The target was a DUF2141 domain-containing protein.

Target sequence: MSVRILPAAAAAFLGCGLASAAAAADLTIAIDGLRSDKGEVKLCVFSAETSNKAAFPDCVTGRPVKQGSAVIRGGKVVVTYSSLKPGVYAVASIHDENGDGKLGTNLVGIPTEGIGVSNNPTLFGKPDFAKSAFEIAGNTRIAITAKYFF

Starting nanobody, numbered sequentially along the chain: QVQLVESVGGLVQPGDSLRLSCAASGPTFSIILIAWFRQVPGKEREFVSHIFASGSTEYADSVEGRFTISRDSAKRTVYLQMNTLAPEDTAAYYCAAFTPKPDSSNPFDWAASWGQGTLVTVSS

Modelled complex:
Amino acid sequence: MSVRILPAAAAAFLGCGLASAAAAADLTIAIDGLRSDKGEVKLCVFSAETSNKAAFPDCVTGRPVKQGSAVIRGGKVVVTYSSLKPGVYAVASIHDENGDGKLGTNLVGIPTEGIGVSNNPTLFGKPDFAKSAFEIAGNTRIAITAKYFF
Amino acid sequence: QVQLVESVGGLVQPGDSLRLSCAASGPTFSIILIAWFRQVPGKEREFVSHIFASGSTEYADSVEGRFTISRDSAKRTVYLQMNTLAPEDTAAYYCAAFTPKPDSSNPFDWAASWGQGTLVTVSS
């Protein structure tokens, strides 16, 4: 018995519960150019929709949608994050050689640890979210090359 | 305060080479990078190349393969070797040193010190 048409009540369910959800996507982040296997890489994934873009690349105030750390093998890291909605994202990472969870600096404030940013933009101070941004439409792989200021 | 002195530029023919230098003085150990920019009158200053304290380099697409940035740490000098020069390379060339801002906890909050600029003219 599948032909019960309720003329008024059926309209209330129209459209919102039957929209095909955009498929959740995997993001694989490959980082190379790490100068040693010492310590670990800390990564943060920022969503243009839900993260604080103005705070990019700060993982504390930037409200990233994914974050974590990864073990370095042969100067390389590969990390996969799942359950990302289609959209625009940026990734920031640091090579935390000393294990303090922060970008290391010398006594005058020059960064001494490695940084990797999606799209590998030219680094003139703070990485620009817009230049770091890439689209996730389905399962996506990005490649980052670590850079060292000191 | 870091101060920068650029070499004299020049007038050259298409296909010629020219080497610019940028000598740094003051607290040079605080320099994160030294960059070259260029400016054609009536246009915005554009990036040419930079070199980090680590020795890593980056280039604008328009000069990659023709220009080489290098440094001599003993002389506190950065060089821009410009090969295969074309009329489109005619500009005022500026070096700039980027240092941490003194009252900022943000390691990416940098200040720039600029040289006075030097003119390079490539005949058309």

All structures and binding outcomes described here were computed, not measured.

## Trial 1: W110S

With W110S in place, the target was predicted to be engaged less well than by the starting design, which remained the template. W110, in the binder's CDR3, had rested against target F124, G125 and F149. Serine offers little surface to such aromatic neighbours, and the variant could not be placed reliably on the target.

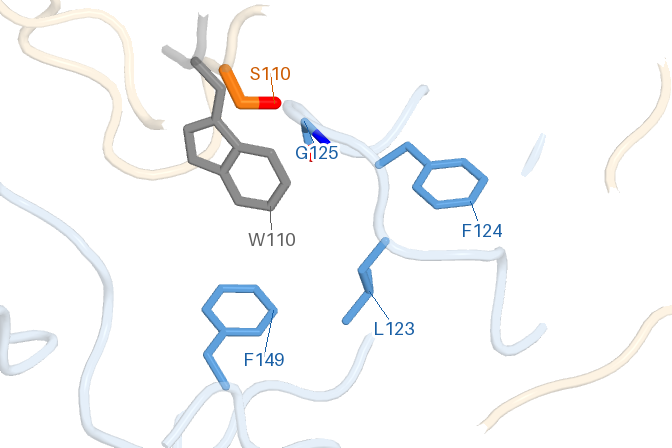
W110S, with the old side chain in gray, the new one in orange and target L123, F124, G125 and F149 in blue. Dashes in these pictures mark polar contacts in a single prediction; the discussion ignores those that don't recur across predictions.

## Trial 2: W110L

In silico, W110L lowered the expected affinity and was set aside. No dependable binding geometry emerged. Leucine is hydrophobic but smaller than tryptophan, which suggested that target F124 and F149 called for a broad ring as well as nonpolar character.

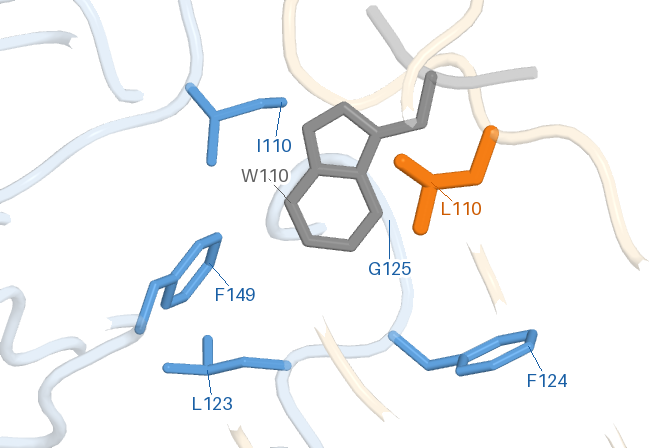
W110L beside target I110, F124, G125 and F149.

## Trial 3: F108D

With F108D, the binder was predicted to bind less avidly, so the template was unchanged. In CDR3, F108 had contacted target L103, I115, G125, K126, P127 and F149, and its backbone had hydrogen-bonded to that of K126. The variant's placement was uncertain, plausibly because burying a charge in this largely nonpolar site is costly.

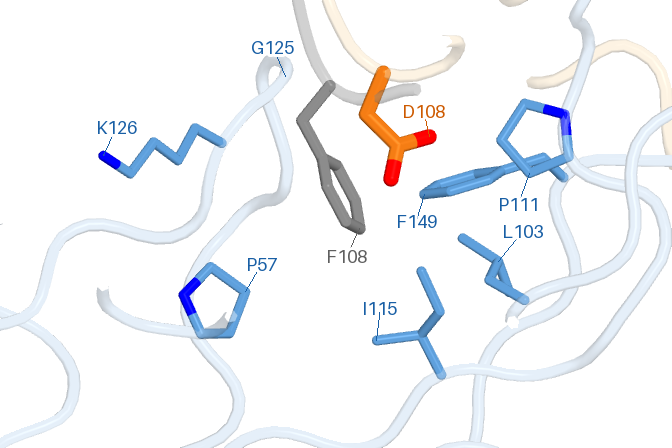
F108D laid onto the template's pose, near target L103, I115, K126 and F149.

## Trial 4: F98I

With F98I in place, the modelled binder engaged the target about as well as the template, which was retained. Both side chains reached target F124 from CDR3, so a ring appeared dispensable here. Binder F47 and H50 lost contact with F124, and binder F108 with target G125, at no evident cost.

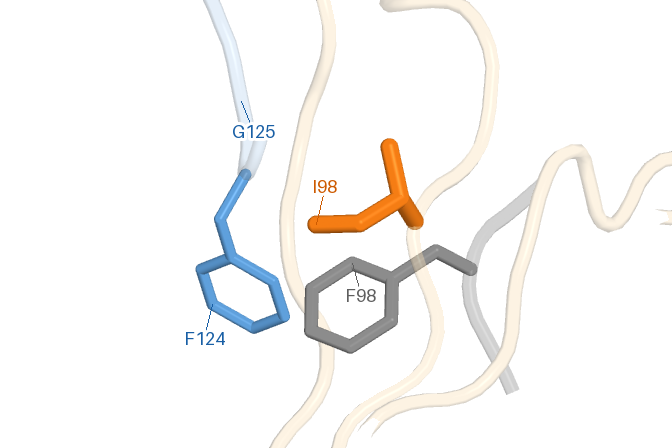
F98I next to target F124 and G125.

## Trial 5: N106D

In silico, N106D raised the predicted affinity, and the variant became the template. Neither asparagine nor aspartate made a persistent target contact at this CDR3 position, so the contacts did not explain the gain.

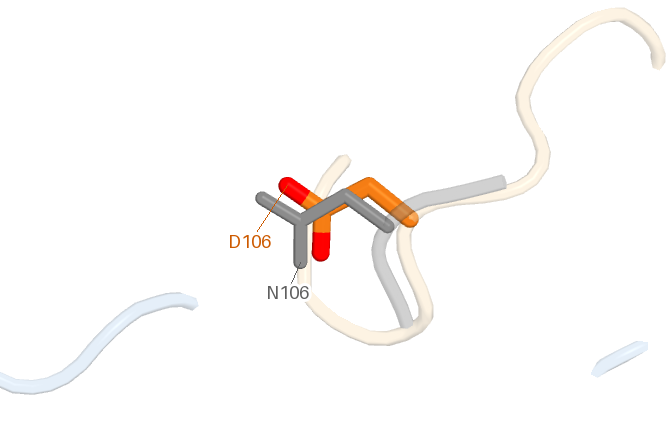
N106D, with no target residue near enough to be drawn.

## Trial 6: W110N

With W110N, the binder was expected to bind far less avidly, and the substitution was discarded. The complex could not be modelled with confidence. A small polar amide was probably a poor replacement for the indole that had lain against target F124, G125 and F149.

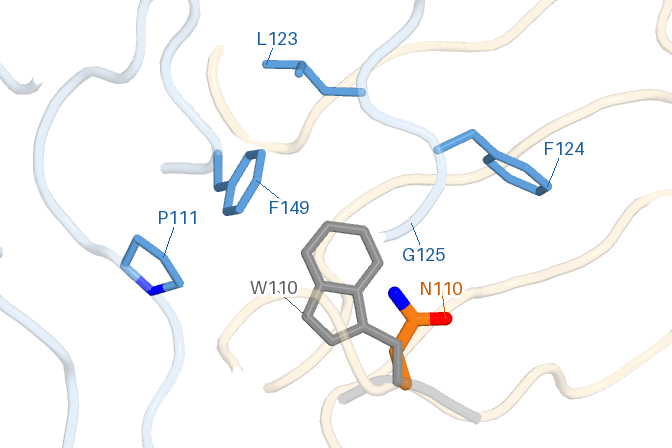
W110N among target P111, F124, G125 and F149.

## Trial 7: F108M

With F108M in place, predicted engagement was far better than with the template, and the substitution was carried forward alongside N106D. Methionine kept the contacts with target L103, I115, G125, K126 and F149 but not P127. It also showed the backbone hydrogen bond to K126, seen at the start but absent from the N106D template. Elsewhere, binder E58 stopped packing against target K147. A flexible nonpolar chain may have fitted this site more comfortably than a rigid ring.

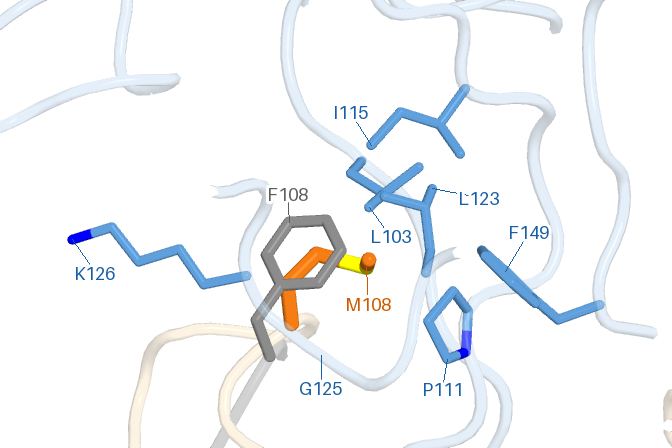
F108M with target L103, I115, G125, K126 and F149.

## Trial 8: S54N

In silico, S54N left the expected affinity about the same and was not adopted. Like serine, asparagine at this CDR2 position hydrogen-bonded to the backbones of target Y148 and F149 and touched F150. Added packing against F149, and between binder D106 and target K126, brought no clear benefit.

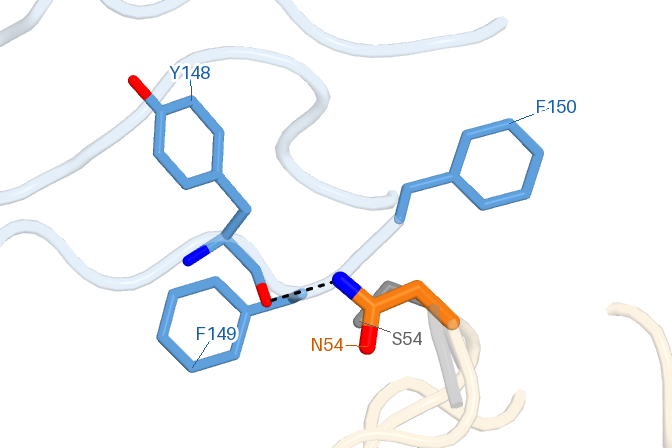
S54N alongside target Y148, F149 and F150.

## Trial 9: M108Q/W110L

With M108Q/W110L, the binder was predicted to bind far less avidly, and the template stood. No reliable complex was obtained. Glutamine put a polar group where methionine had met target L103 and I115, while leucine removed the ring beside target F124. W110L had already been unfavorable alone, but glutamine's share was unknown.

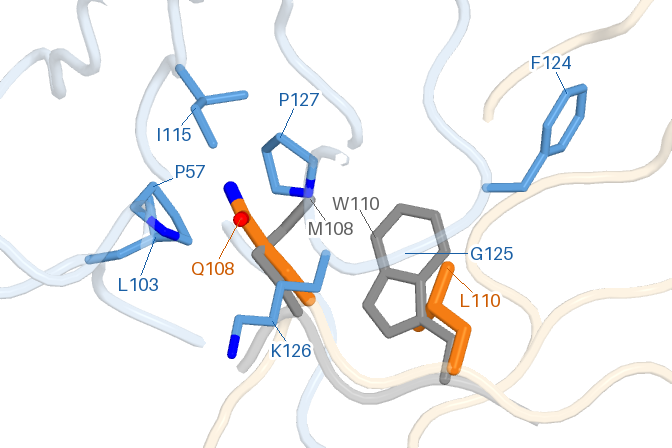
M108Q/W110L laid onto the template's pose, near target L103, I115, F124 and K126.

## Trial 10: S30W/W110V

With S30W/W110V in place, computed engagement fell far below the template's, and the pair was dropped. S30 in CDR1 had only grazed target V108 and I110, whereas binder W110 had lain against target F124, G125 and F149. The variant's orientation was unresolved. Losing W110 was a plausible cause, although the bulk added at position 30 may also have mattered.

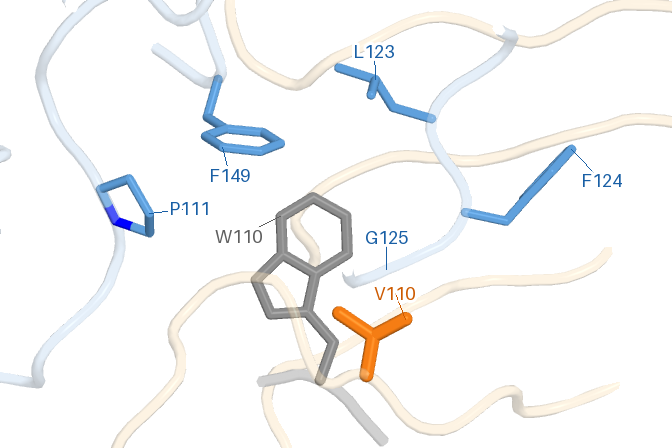
W110V beside target P111, F124, G125 and F149.

## Trial 11: F29S

In silico, F29S sharply lowered the predicted affinity and was rejected. F29 in CDR1 had only brushed target V108 and I110, and serine lightly touched target F150 instead. Binder I32 and A53 gained contact with F150, and S54 with target Y148, while binder I32, P100 and M108 lost target P111, G109 and I115, respectively. The ring may therefore have helped position the loops, despite its slight direct contact.

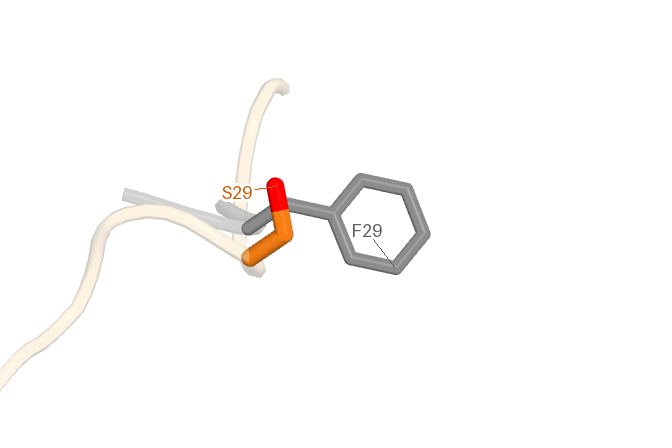
F29S, with no target residue within drawing distance.

## Trial 12: I31Y

With I31Y, the binder was expected to bind far less avidly, so the template was kept. Isoleucine, in CDR1, had scarcely reached target I110. Tyrosine lay against target N106, L107 and V108, with a backbone hydrogen bond to that asparagine. Binder T28 gained target V108, and binder L33 gained target I110 and F149, but binder I32 lost I110, P111 and F149. The new contacts apparently did not compensate for dislodging I32.

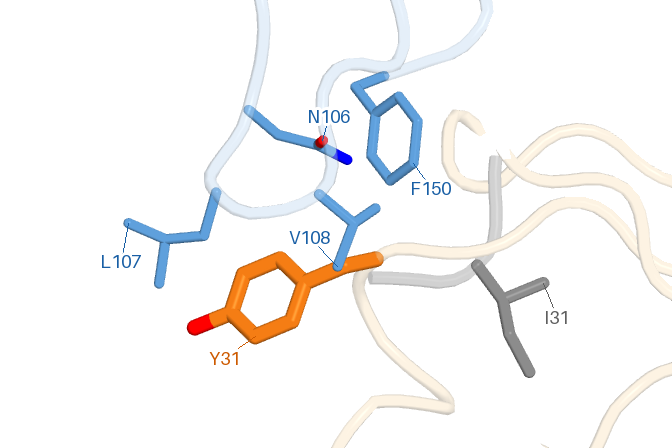
I31Y, with the old binder laid onto the new pose, near target N106, L107, V108 and F150.

## Trial 13: F52N/P107Q

With F52N/P107Q in place, the target was predicted to be engaged far less well than by the template, and neither substitution was kept. F52 in CDR2 had contacted target F149, and P107 in CDR3 had met target L103 and T105. The variant had no well-defined binding mode. Exchanging either ring for a polar amide could have been responsible.

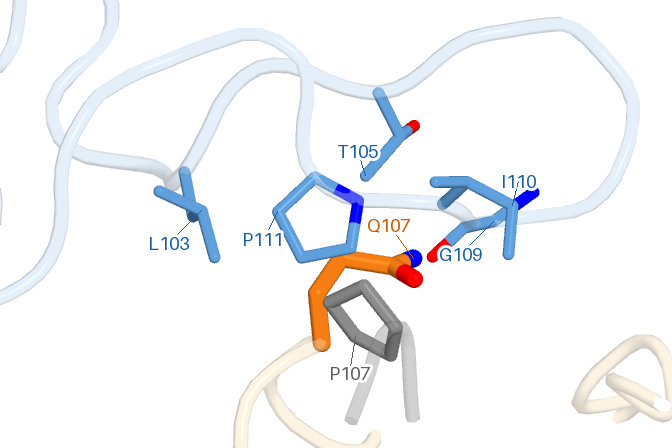
P107Q near target L103, T105 and P111.

## Trial 14: L33G/M108F

In silico, L33G/M108F greatly reduced the expected affinity and was set aside. The binder could not be confidently positioned. Glycine removed a CDR1 side chain that had touched target F124, while M108F reversed the favorable substitution beside target L103 and I115. The reversal probably contributed, leaving the cost of L33G undetermined.

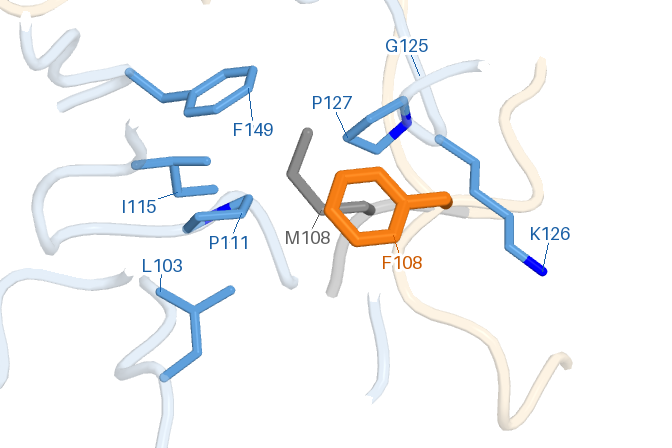
M108F among target L103, I115, K126, P127 and F149.

## Trial 15: W110M

With W110M, the modelled binder bound far less avidly, and tryptophan was retained. No trustworthy arrangement of the complex was found. Although methionine had suited position 108, it seemingly could not reproduce the flat surface that W110 presented to target F124, G125 and F149.

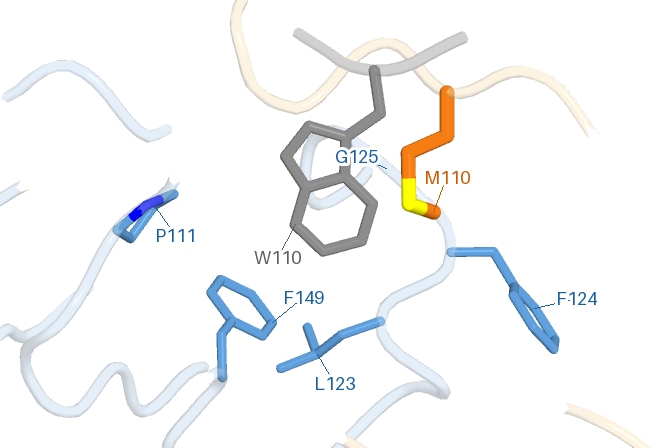
W110M with target P111, F124, G125 and F149.

## Trial 16: P100G

With P100G in place, predicted engagement was far worse, and the template was unchanged. P100 had rested on target G109 and I110, whereas the variant's contacts could not be established. Glycine removes both nonpolar surface and backbone restraint, so it may also have loosened CDR3.

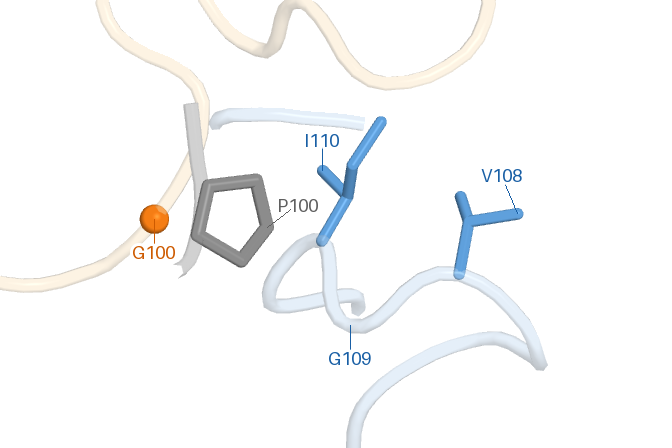
P100G laid onto the template's pose, beside target V108, G109 and I110.

## Trial 17: S30T/F98I

In silico, S30T/F98I steeply lowered the predicted affinity and was discarded. S30 had skimmed target V108 and I110, and F98 had contacted target F124, but the variant's placement was doubtful. F98I had been roughly neutral on an earlier template, so the loss could have reflected threonine, the combination or the altered CDR3 background.

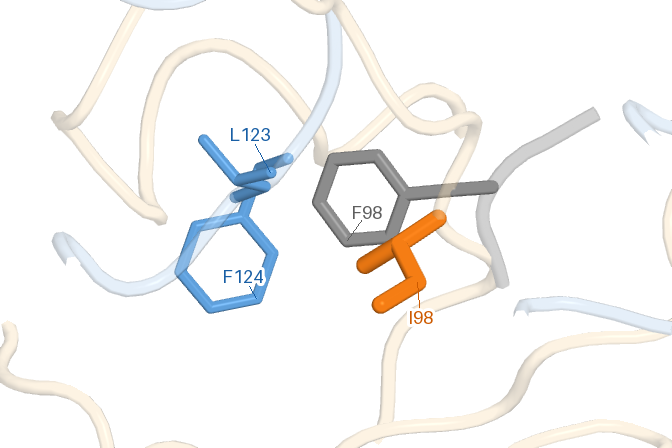
F98I laid onto the template's pose, next to target L123 and F124.

## Trial 18: F52R/A53S

With F52R/A53S, the binder was predicted to bind more avidly, and both CDR2 substitutions entered the template. Arginine preserved the contact with target F149, lay against target K147 despite their like charges, and added a hydrogen bond to the backbone of target Y148. Serine kept alanine's backbone hydrogen bond with F149.

Binder L33 and S54 gained packing against F149, and binder E58 gained a hydrogen bond to target T122, while binder H50 lost target F124 and M108 lost F149. The new bonds may have outweighed the charge repulsion, but neither substitution was tested alone.

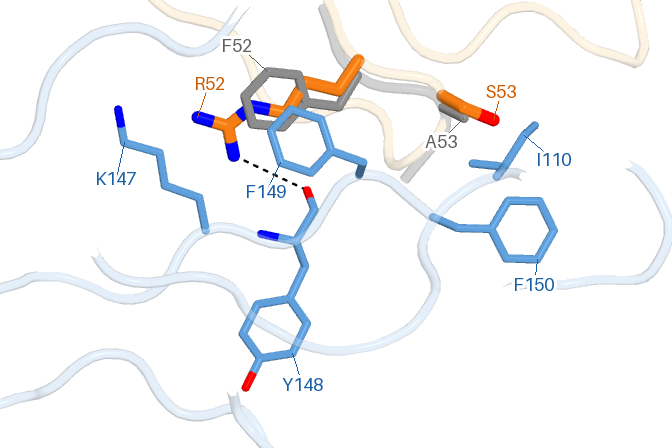
F52R/A53S alongside target K147, Y148, F149 and F150.

## The resulting design

The best design carried F52R/A53S/N106D/F108M. It was predicted to bind far better than the starting nanobody, through a confidently modelled interface.

Final sequence: QVQLVESVGGLVQPGDSLRLSCAASGPTFSIILIAWFRQVPGKEREFVSHIRSSGSTEYADSVEGRFTISRDSAKRTVYLQMNTLAPEDTAAYYCAAFTPKPDSSDPMDWAASWGQGTLVTVSS

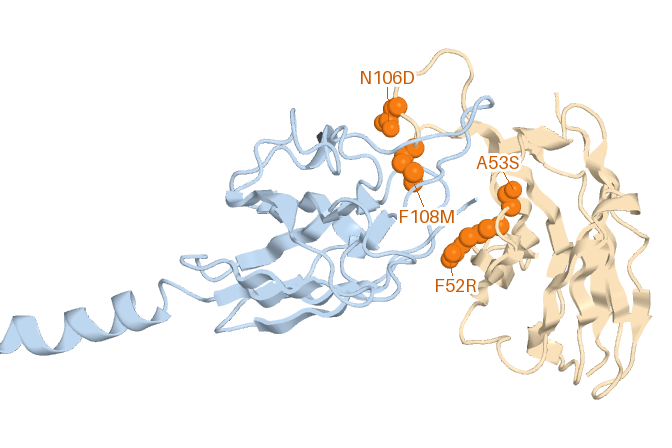
The whole final complex, with the target in pale blue, the binder in pale orange and the side chains that differ from the start as orange spheres.

The predictions favored a binder that covered the target's nonpolar loops. Target F124 was surrounded by binder L33, F98 and W110 and by framework residues F37 and F47. Position 110 called for tryptophan, since every variant lacking it fared worse. At position 108, facing target L103 and I115, methionine was preferred to phenylalanine, and aspartate was disfavored. Binder F29, I32 and the rigid P100 covered the target stretch from V108 to P111.

Polar contacts complemented this packing. Binder R52, S53 and S54 hydrogen-bonded to the target backbone at Y148 and F149, with asparagine tolerated at position 54. Acidic binder residues E58 and D106 formed salt bridges with target K147 and K126, respectively, the latter a possible reason for the benefit of N106D, though not seen when it was introduced. The predictions argued against shrinking W110, placing an acid at position 108, stripping the rings from F29 or P100, or adding bulk at position 31 at the expense of the I32 contacts.